Q: The target is an M48 family metalloprotease: MSFLDWPAEEVFPTQRAQLRRRRVTLDLFRKFREAFPEITYELIWQSATINSQAWRFGPRLHVLVYGGLVRYPGMTRAGLALVLAHETGHHLGGPPYDPALPLISWQGQADYWAANEGMTKVFGLEAKRLTLRGARAIYDLHAAFEGRSQEDEADLAADCRREIFLAAASGQAMPECAKRALSHF

The starting binder is a nanobody, numbered sequentially along its chain: QVQLVESGGGLVQAGGSLRLSCAASGRTSSIIVMGWFRQAPGKEREIVGAINLEIDKPYYADSVRGRVTISRDYAQNTVYLQMNSLKPEDTAVYYCAAQPPRGGRVIFDVEYIAYWGQGTQVTVSS

Co-folded model of the target and the binder:
Amino acid sequence: MSFLDWPAEEVFPTQRAQLRRRRVTLDLFRKFREAFPEITYELIWQSATINSQAWRFGPRLHVLVYGGLVRYPGMTRAGLALVLAHETGHHLGGPPYDPALPLISWQGQADYWAANEGMTKVFGLEAKRLTLRGARAIYDLHAAFEGRSQEDEADLAADCRREIFLAAASGQAMPECAKRALSHF
Amino acid sequence: QVQLVESGGGLVQAGGSLRLSCAASGRTSSIIVMGWFRQAPGKEREIVGAINLEIDKPYYADSVRGRVTISRDYAQNTVYLQMNSLKPEDTAVYYCAAQPPRGGRVIFDVEYIAYWGQGTQVTVSS
């Protein structure tokens, strides 16, 4: 996920609350590393950037989470978990791939894989509940930064991404809004 | 377009050190990763390391970890590869590479690199 930088430090919680959010994030990383040992999960704590990224570095698969995203007041544990699953989904989600990044699952496929497979592998029976809560946190974040995101290749509206998460969490087919977005590539 | 120009290659004795430079020019504002690949005679081009320019964080291939350092000069759009404890097997043509993002996603691997330099020869004698 990619958001334009802005001076979010004025809205960040107390130092104690920030450290709690950091601990929650590192605990989530431990769970994700256990489920997906081929992925390197990195917390860039010192960055105020509200962002996460999927990177391939040669044969190595990286997920980067920036400190601003963790500190953002609307971000929850369920939201962070779904973000991690989404970025993992860029690496492991399979086709359809991004046309410009052929080893990287397309944005909608990463969302679908995250809610259908990624969250389940990490959280088992709690996966659906956490996914639904996480989808709300991601929707609210997306809406708060409307018009500030650099989503050059994907035209997935916040409503459509929410539909994808909901459908995938319930084992339903990829929503029509996502199929239409993909066909416009 | 982005142009990449390497410099600093040459002949060096085993155990020695060498510093390569890569100067970027053109539309550099879209570049968020720069780094280095190398190609030894008869081998495929392989990654050496890269630096995430947004956070100045370097990444290294296992084969060179502990012996190389990547850094940058933001003011001059230049990335450096410091190589120490050089071995004859480090002999290769070293290529600078640059990669723009797509929605916060990057593939920094030989088949997908957007911009390459011309390469600079490094020869390590025994």

A: All structures and binding effects discussed here are computed, not measured.

Q: After p.Glu54Tyr/p.Arg105Gly, how well does the nanobody bind?

A: Probably about as well as before, by prediction. In CDR2, Glu54's hydrogen bond to target Gln53 gives way to Tyr54 resting against target Thr49 and Tyr66. In CDR3, Gly105 loses arginine's salt bridge to target Asp98, its hydrogen bond to Gln107 and most of its packing. Binder Arg102 also loses its bridge to Asp98. Either the tyrosine compensates or those contacts add little. The starting sequence remains the template, the best design so far.

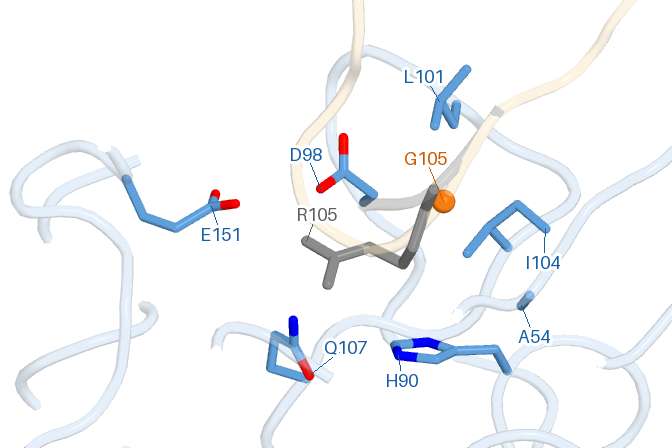
The p.Arg105Gly change near target His90, Asp98 and Gln107, with the old side chain gray, the new one orange and target residues blue. Throughout, dashed lines are the polar contacts of just the one model drawn; the discussion ignores those that don't recur across predictions.

Q: Does p.Arg102Asn/p.Arg105Leu/p.Phe108Leu/p.Asp109Gln, all in CDR3, favor or disfavor binding?

A: It strongly disfavors predicted binding and is dropped. Neutral Asn102 and Leu105 cannot form the arginines' salt bridges to target Asp98, though both still touch Leu101. Leu108 keeps the backbone hydrogen bonds to target Arg56 and Gly58, and Gln109 still meets Gly58. The previous design lost both bridges without net harm, so they are an incomplete explanation, and no single change can be blamed.

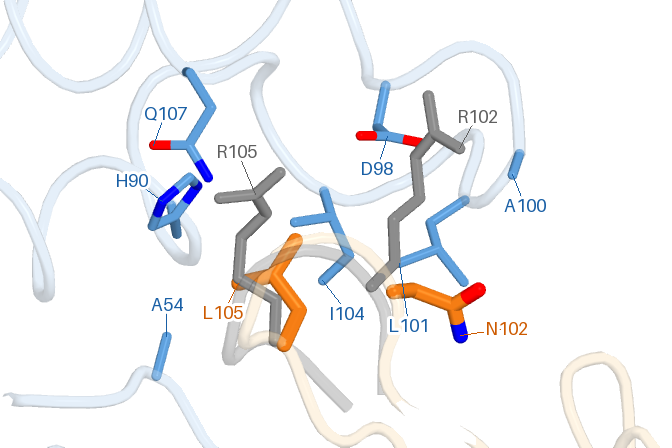
The p.Arg102Asn/p.Arg105Leu changes beside target His90, Asp98 and Leu101.

Q: How would you categorize p.Val106Ile: affinity-enhancing, affinity-reducing or affinity-neutral?

A: Affinity-enhancing in the prediction, so this becomes the template. Like valine, this CDR3 isoleucine lies against target Trp55 and makes backbone hydrogen bonds with Ala54 and Arg56. Both side chains are beta-branched, which suits strand pairing, and the extra carbon may cover the tryptophan better. The contacts alone don't explain the gain, and binder Val33 even loses touch with Trp55.

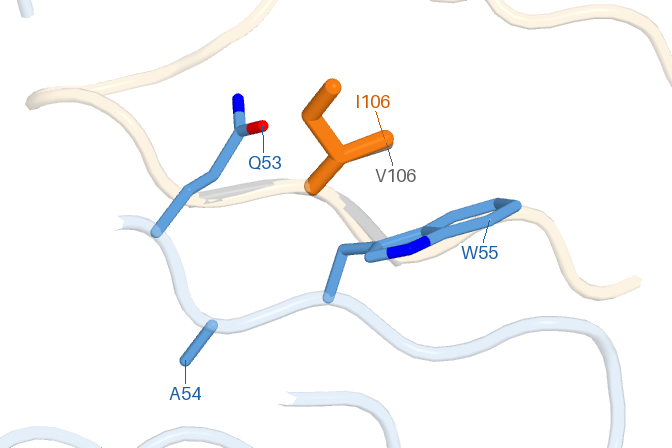
The p.Val106Ile change beside target Gln53, Ala54 and Trp55.

Q: Does binding rise after p.Lys57Asn/p.Phe108Asp?

A: No, predicted binding falls steeply, and the template stays. The complex cannot be modelled reliably, so the new contacts are unknown. In CDR2, Asn57 lacks the charge that paired lysine with target Glu42. In CDR3, Asp108 puts a charge where phenylalanine's backbone bonded to target Arg56 and Gly58, beside an aromatic patch. Either could be damaging.

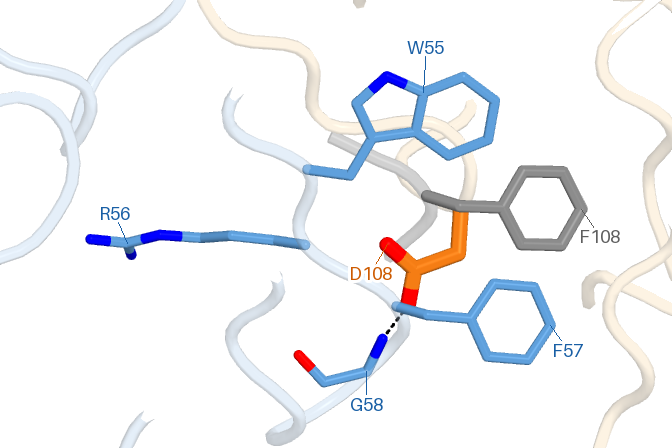
The p.Phe108Asp change with target Trp55, Arg56, Phe57 and Gly58.

Q: With p.Arg102Tyr/p.Arg105Trp, would the binder hold the target more firmly?

A: No, it is expected to hold about as firmly, and the template is unchanged. Tyr102 keeps contact with target Ala100 and Leu101 but loses salt bridges to Asp98 and Glu153. Trp105 trades bonds to target Asp98 and Gln107 for a hydrogen bond to His90, while touching Ala54, His90 and Ile104. Aromatic packing may make up for the lost charge pairs.

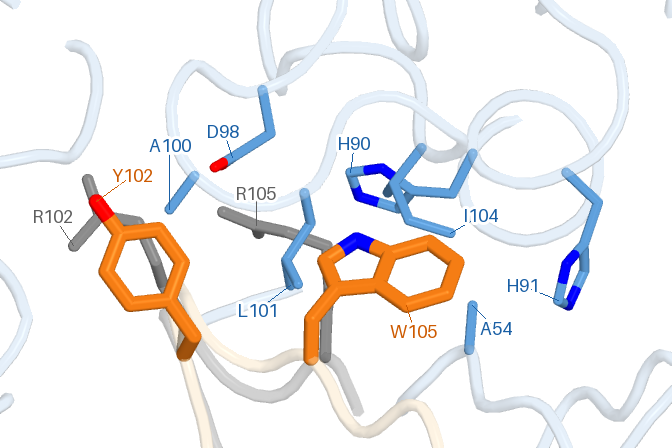
The p.Arg102Tyr/p.Arg105Trp changes among target His90, Asp98, Ala100 and Leu101.

Q: I need a binder at least as good as the template. Does p.Asn52Lys/p.Ile55Tyr/p.Tyr59Leu/p.Asp109Gln clear that bar?

A: No, it is predicted to fall far short and is set aside. In CDR2, Leu59 still touches target Trp55 and Phe57 but loses tyrosine's hydrogen bond to Glu42 and its contact with His62. Binder Lys57's salt bridge to Glu42 also disappears. Lys52 gains contacts with target Trp55 and Tyr66, Tyr55 keeps target Ile44 but loses Tyr66, and Gln109 stays on target Gly58. Releasing Glu42 is a plausible cause, though four changes came together.

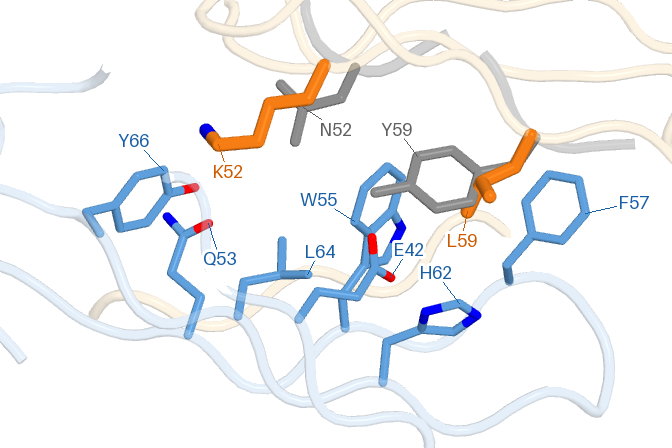
The p.Asn52Lys/p.Tyr59Leu changes with target Glu42, Trp55, Phe57 and Tyr66.

Q: How well does it bind after p.Ile32Ala/p.Gly103Asn?

A: Probably better than before, according to the prediction, and both changes enter the template. Position 32, in CDR1, has no lasting target contact with either side chain. In CDR3, Asn103 adds a hydrogen bond to target Asp98 that glycine lacked, while binder Arg102 loses its bridge there. Framework Tyr60 gains a backbone hydrogen bond to target Arg60. The two changes' contributions cannot be separated.

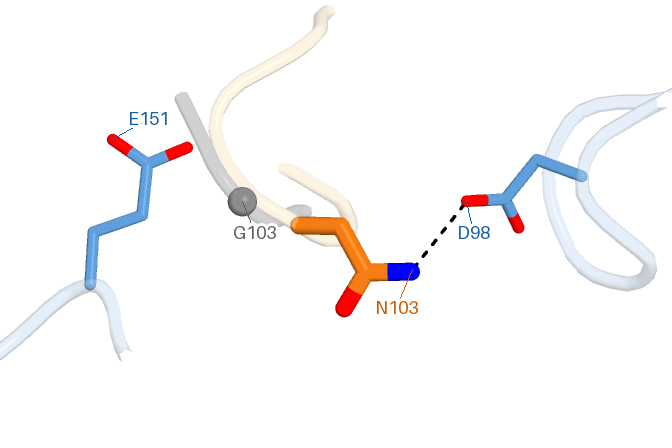
The p.Gly103Asn change near target Asp98 and Glu151.

Q: Is binding favored or disfavored by p.Ala50Gly/p.Tyr59Phe/p.Arg105Glu/p.Asp109Thr?

A: It is heavily disfavored in the model, so none is kept. In CDR2, Gly50 nearly loses alanine's contact with target Phe57, and Phe59 lacks the hydroxyl that bonded to target Glu42. Glu105 makes several hydrogen bonds, but forfeits the bridge to target Asp98 and sits near the similarly charged Glu87. Thr109 still meets target Gly58. Repulsion and weaker CDR2 contacts could both contribute.

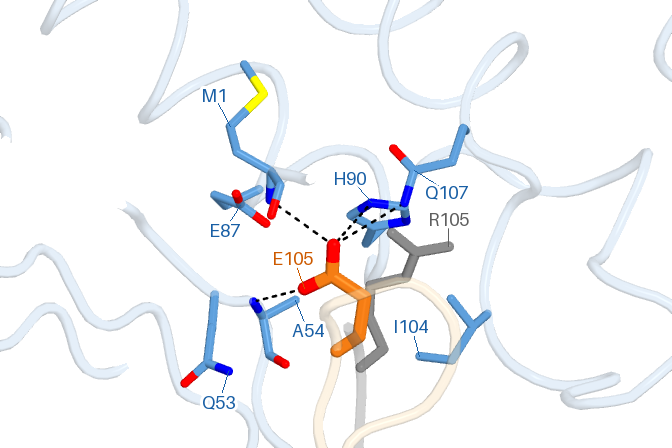
The p.Arg105Glu change among target Met1, Ala54, Glu87, His90 and Gln107.

Q: Which category fits p.Arg102Tyr alone?

A: Affinity-neutral, as computed, leaving the template as it is. Tyrosine lies against target loop residues Ala100 and Leu101, just as arginine does. A ring apparently serves there as well as arginine's hydrocarbon stem.

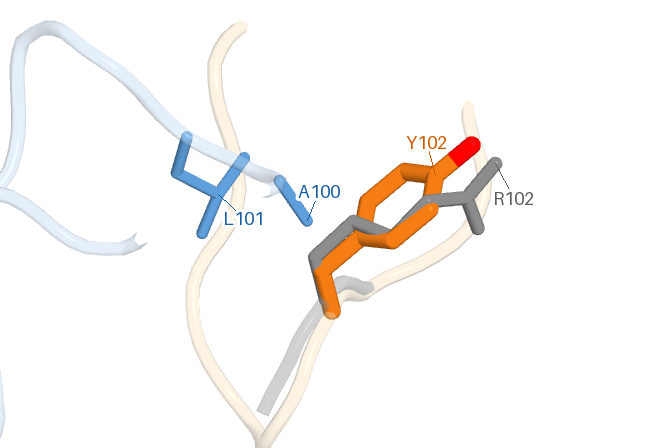
The p.Arg102Tyr change beside target Ala100 and Leu101.

Q: Does binding go up with p.Arg105Lys?

A: No, predicted binding stays flat, and Arg105 remains. Lysine keeps the positive charge and the contact with target His90, and adds Leu101 and Ile104, but makes no salt bridge to Asp98. That bridge again looks replaceable.

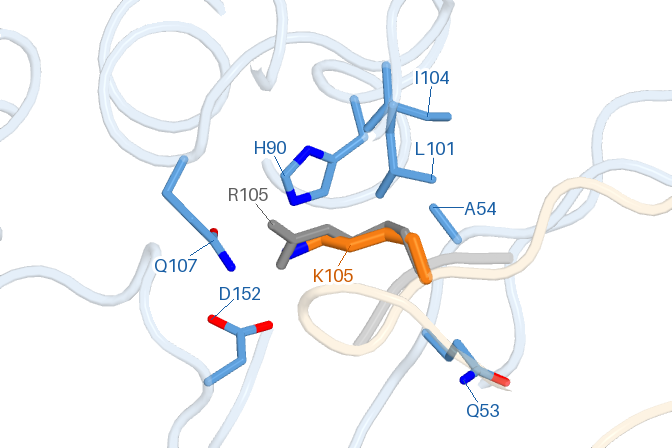
The p.Arg105Lys change with target His90, Leu101 and Ile104.

Q: Would p.Asn52Leu/p.Pro101Ala/p.Arg102Val/p.Asn103Gly give a firmer hold?

A: Yes, a firmer one is predicted, making this the template. Where Asn52 only grazed the target, Leu52 settles against its Trp55, which binder Phe108 now touches too. In CDR3, position 101 still has no stable contact, Val102 keeps target Ala100 and Leu101, and the return to Gly103 gives up the hydrogen bond to target Asp98. More hydrophobic cover for Trp55 is a reasonable explanation, but no design isolates it.

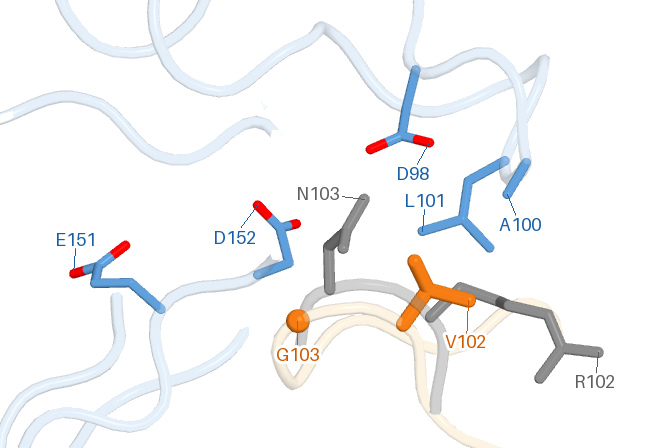
The p.Arg102Val/p.Asn103Gly changes near target Asp98, Ala100, Leu101 and Asp152.

Q: Is p.Val102Arg at least as good as that template?

A: Yes, it matches it in predicted binding, without replacing it. Arginine restores a salt bridge to target Asp98 and keeps valine's contacts with Ala100 and Leu101. The charge pair may only just repay the cost of shedding water and immobilizing a long side chain.

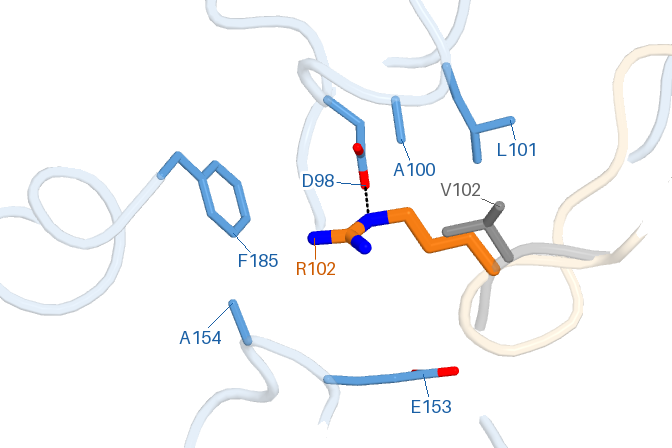
The p.Val102Arg change beside target Asp98, Ala100 and Leu101.

Q: After p.Ala50Ile/p.Ile107Tyr, how well does it bind?

A: Much less well, the prediction suggests, so both are discarded. Ile107, in CDR3, nestles against target Arg56, Leu101, Leu103 and Ile104, whereas tyrosine keeps only the first two. Ile50 reaches target Trp55 as well as Phe57, but binder Val33 and Phe108 lose contact with that tryptophan. The new ring may fit the aliphatic patch poorly, or Ile50 may crowd its neighbors.

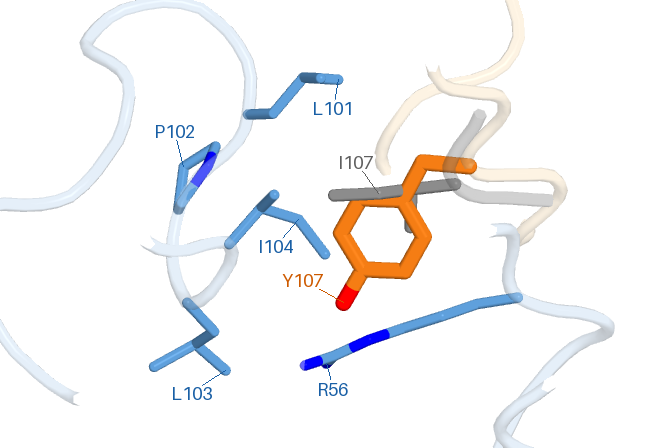
The p.Ile107Tyr change among target Arg56, Leu101, Leu103 and Ile104.

Q: Does p.Val102Pro favor or disfavor binding?

A: It does neither in the model, and Val102 stays. Proline touches the same target residues, Ala100 and Leu101. A small nonpolar surface seems sufficient, and the loop apparently accepts a stiffer backbone.

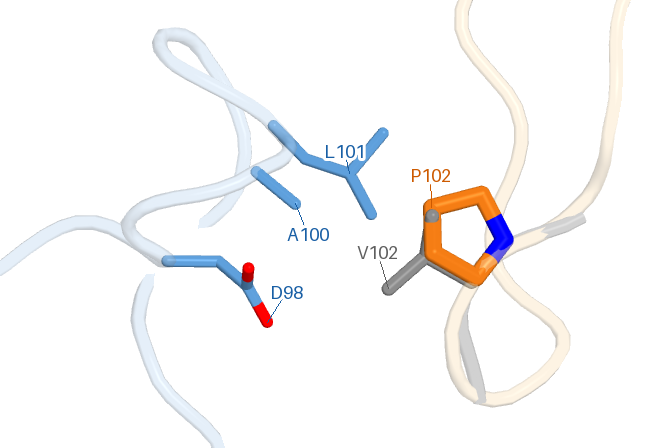
The p.Val102Pro change near target Asp98, Ala100 and Leu101.

Q: Is p.Tyr112Asn affinity-enhancing, affinity-reducing or affinity-neutral?

A: It is computed to be affinity-neutral and is not carried forward. Tyr112, in CDR3, rests on target Pro102 and Leu103. The smaller asparagine only brushes Pro102, and binder Ile107 also loses Leu103, while binder Glu54 gains a hydrogen bond to target Thr49. The lost packing may be peripheral, or offset by that bond.

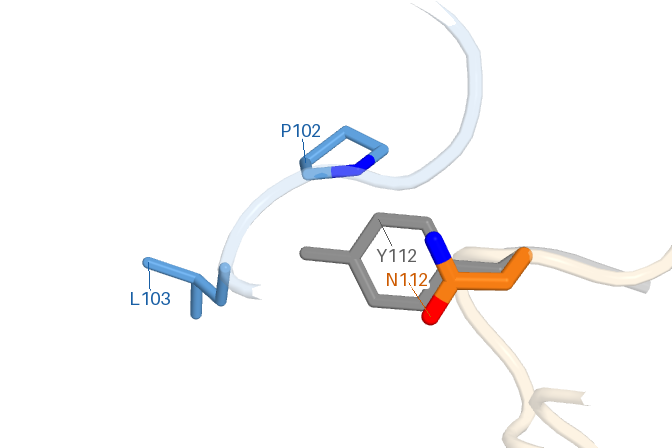
The p.Tyr112Asn change beside target Pro102 and Leu103.

Q: Does binding rise after p.Gly103Glu?

A: No, it is predicted to stay level, and Gly103 remains. Glycine makes marginal contact with target Asp152, while glutamate brings a negative charge near target Asp155. Water may screen the repulsion, but the contacts don't settle why it is tolerated.

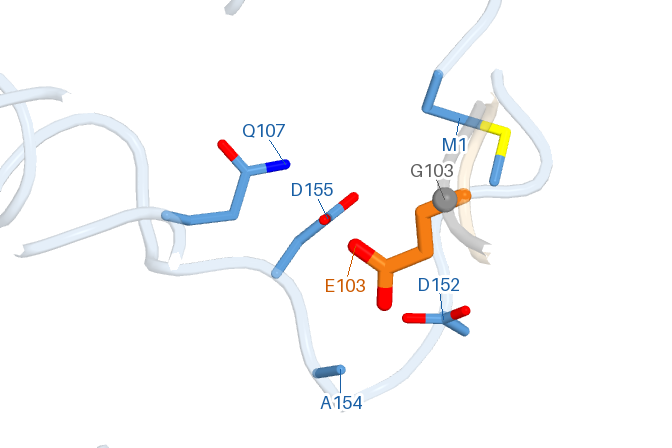
The p.Gly103Glu change near target Asp152 and Asp155.

Q: Which design is best overall?

A: The one carrying p.Ile32Ala/p.Asn52Leu/p.Pro101Ala/p.Arg102Val/p.Val106Ile. It is predicted to bind far better than the start, with a confidently modelled interface. Its sequence is: QVQLVESGGGLVQAGGSLRLSCAASGRTSSIAVMGWFRQAPGKEREIVGAILLEIDKPYYADSVRGRVTISRDYAQNTVYLQMNSLKPEDTAVYYCAAQPAVGGRIIFDVEYIAYWGQGTQVTVSS

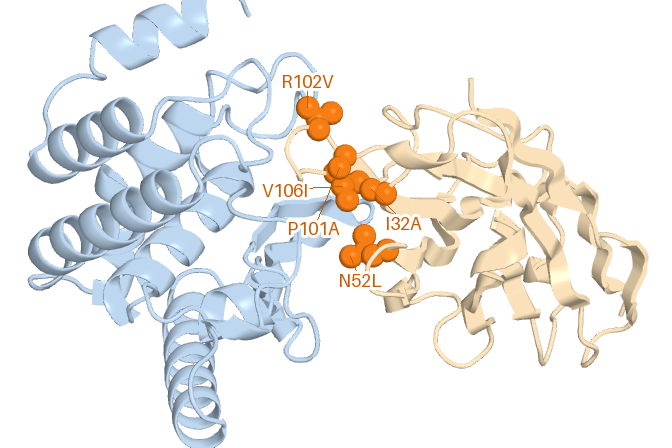
The whole final complex, with the target pale blue, the binder pale orange and side chains that differ from the start as orange spheres.

Q: What does this target want from a binder?

A: The predictions favor backbone pairing with target Arg56 and Gly58 through binder positions 106 and 108, surrounded by hydrophobic packing. Binder Val33, Leu52, Ile106 and Phe108 cover target Trp55, binder Ile47 and the small Ala50 meet target Phe57, and aliphatic Ile107 fits the target loop from Leu101 to Ile104. Only isoleucine at 106 shows a benefit in isolation. They also favor keeping Lys57's charge and Tyr59's hydroxyl on target Glu42.

Binder positions 102, 103 and 112 are more forgiving, as is 105 for some side chains, and salt bridges to target Asp98 appear optional. The things to avoid are acidic residues at 105 or 108, tyrosine at 107, resizing Ala50 and losing the bonds to target Glu42, though each warning comes from designs with several changes at once.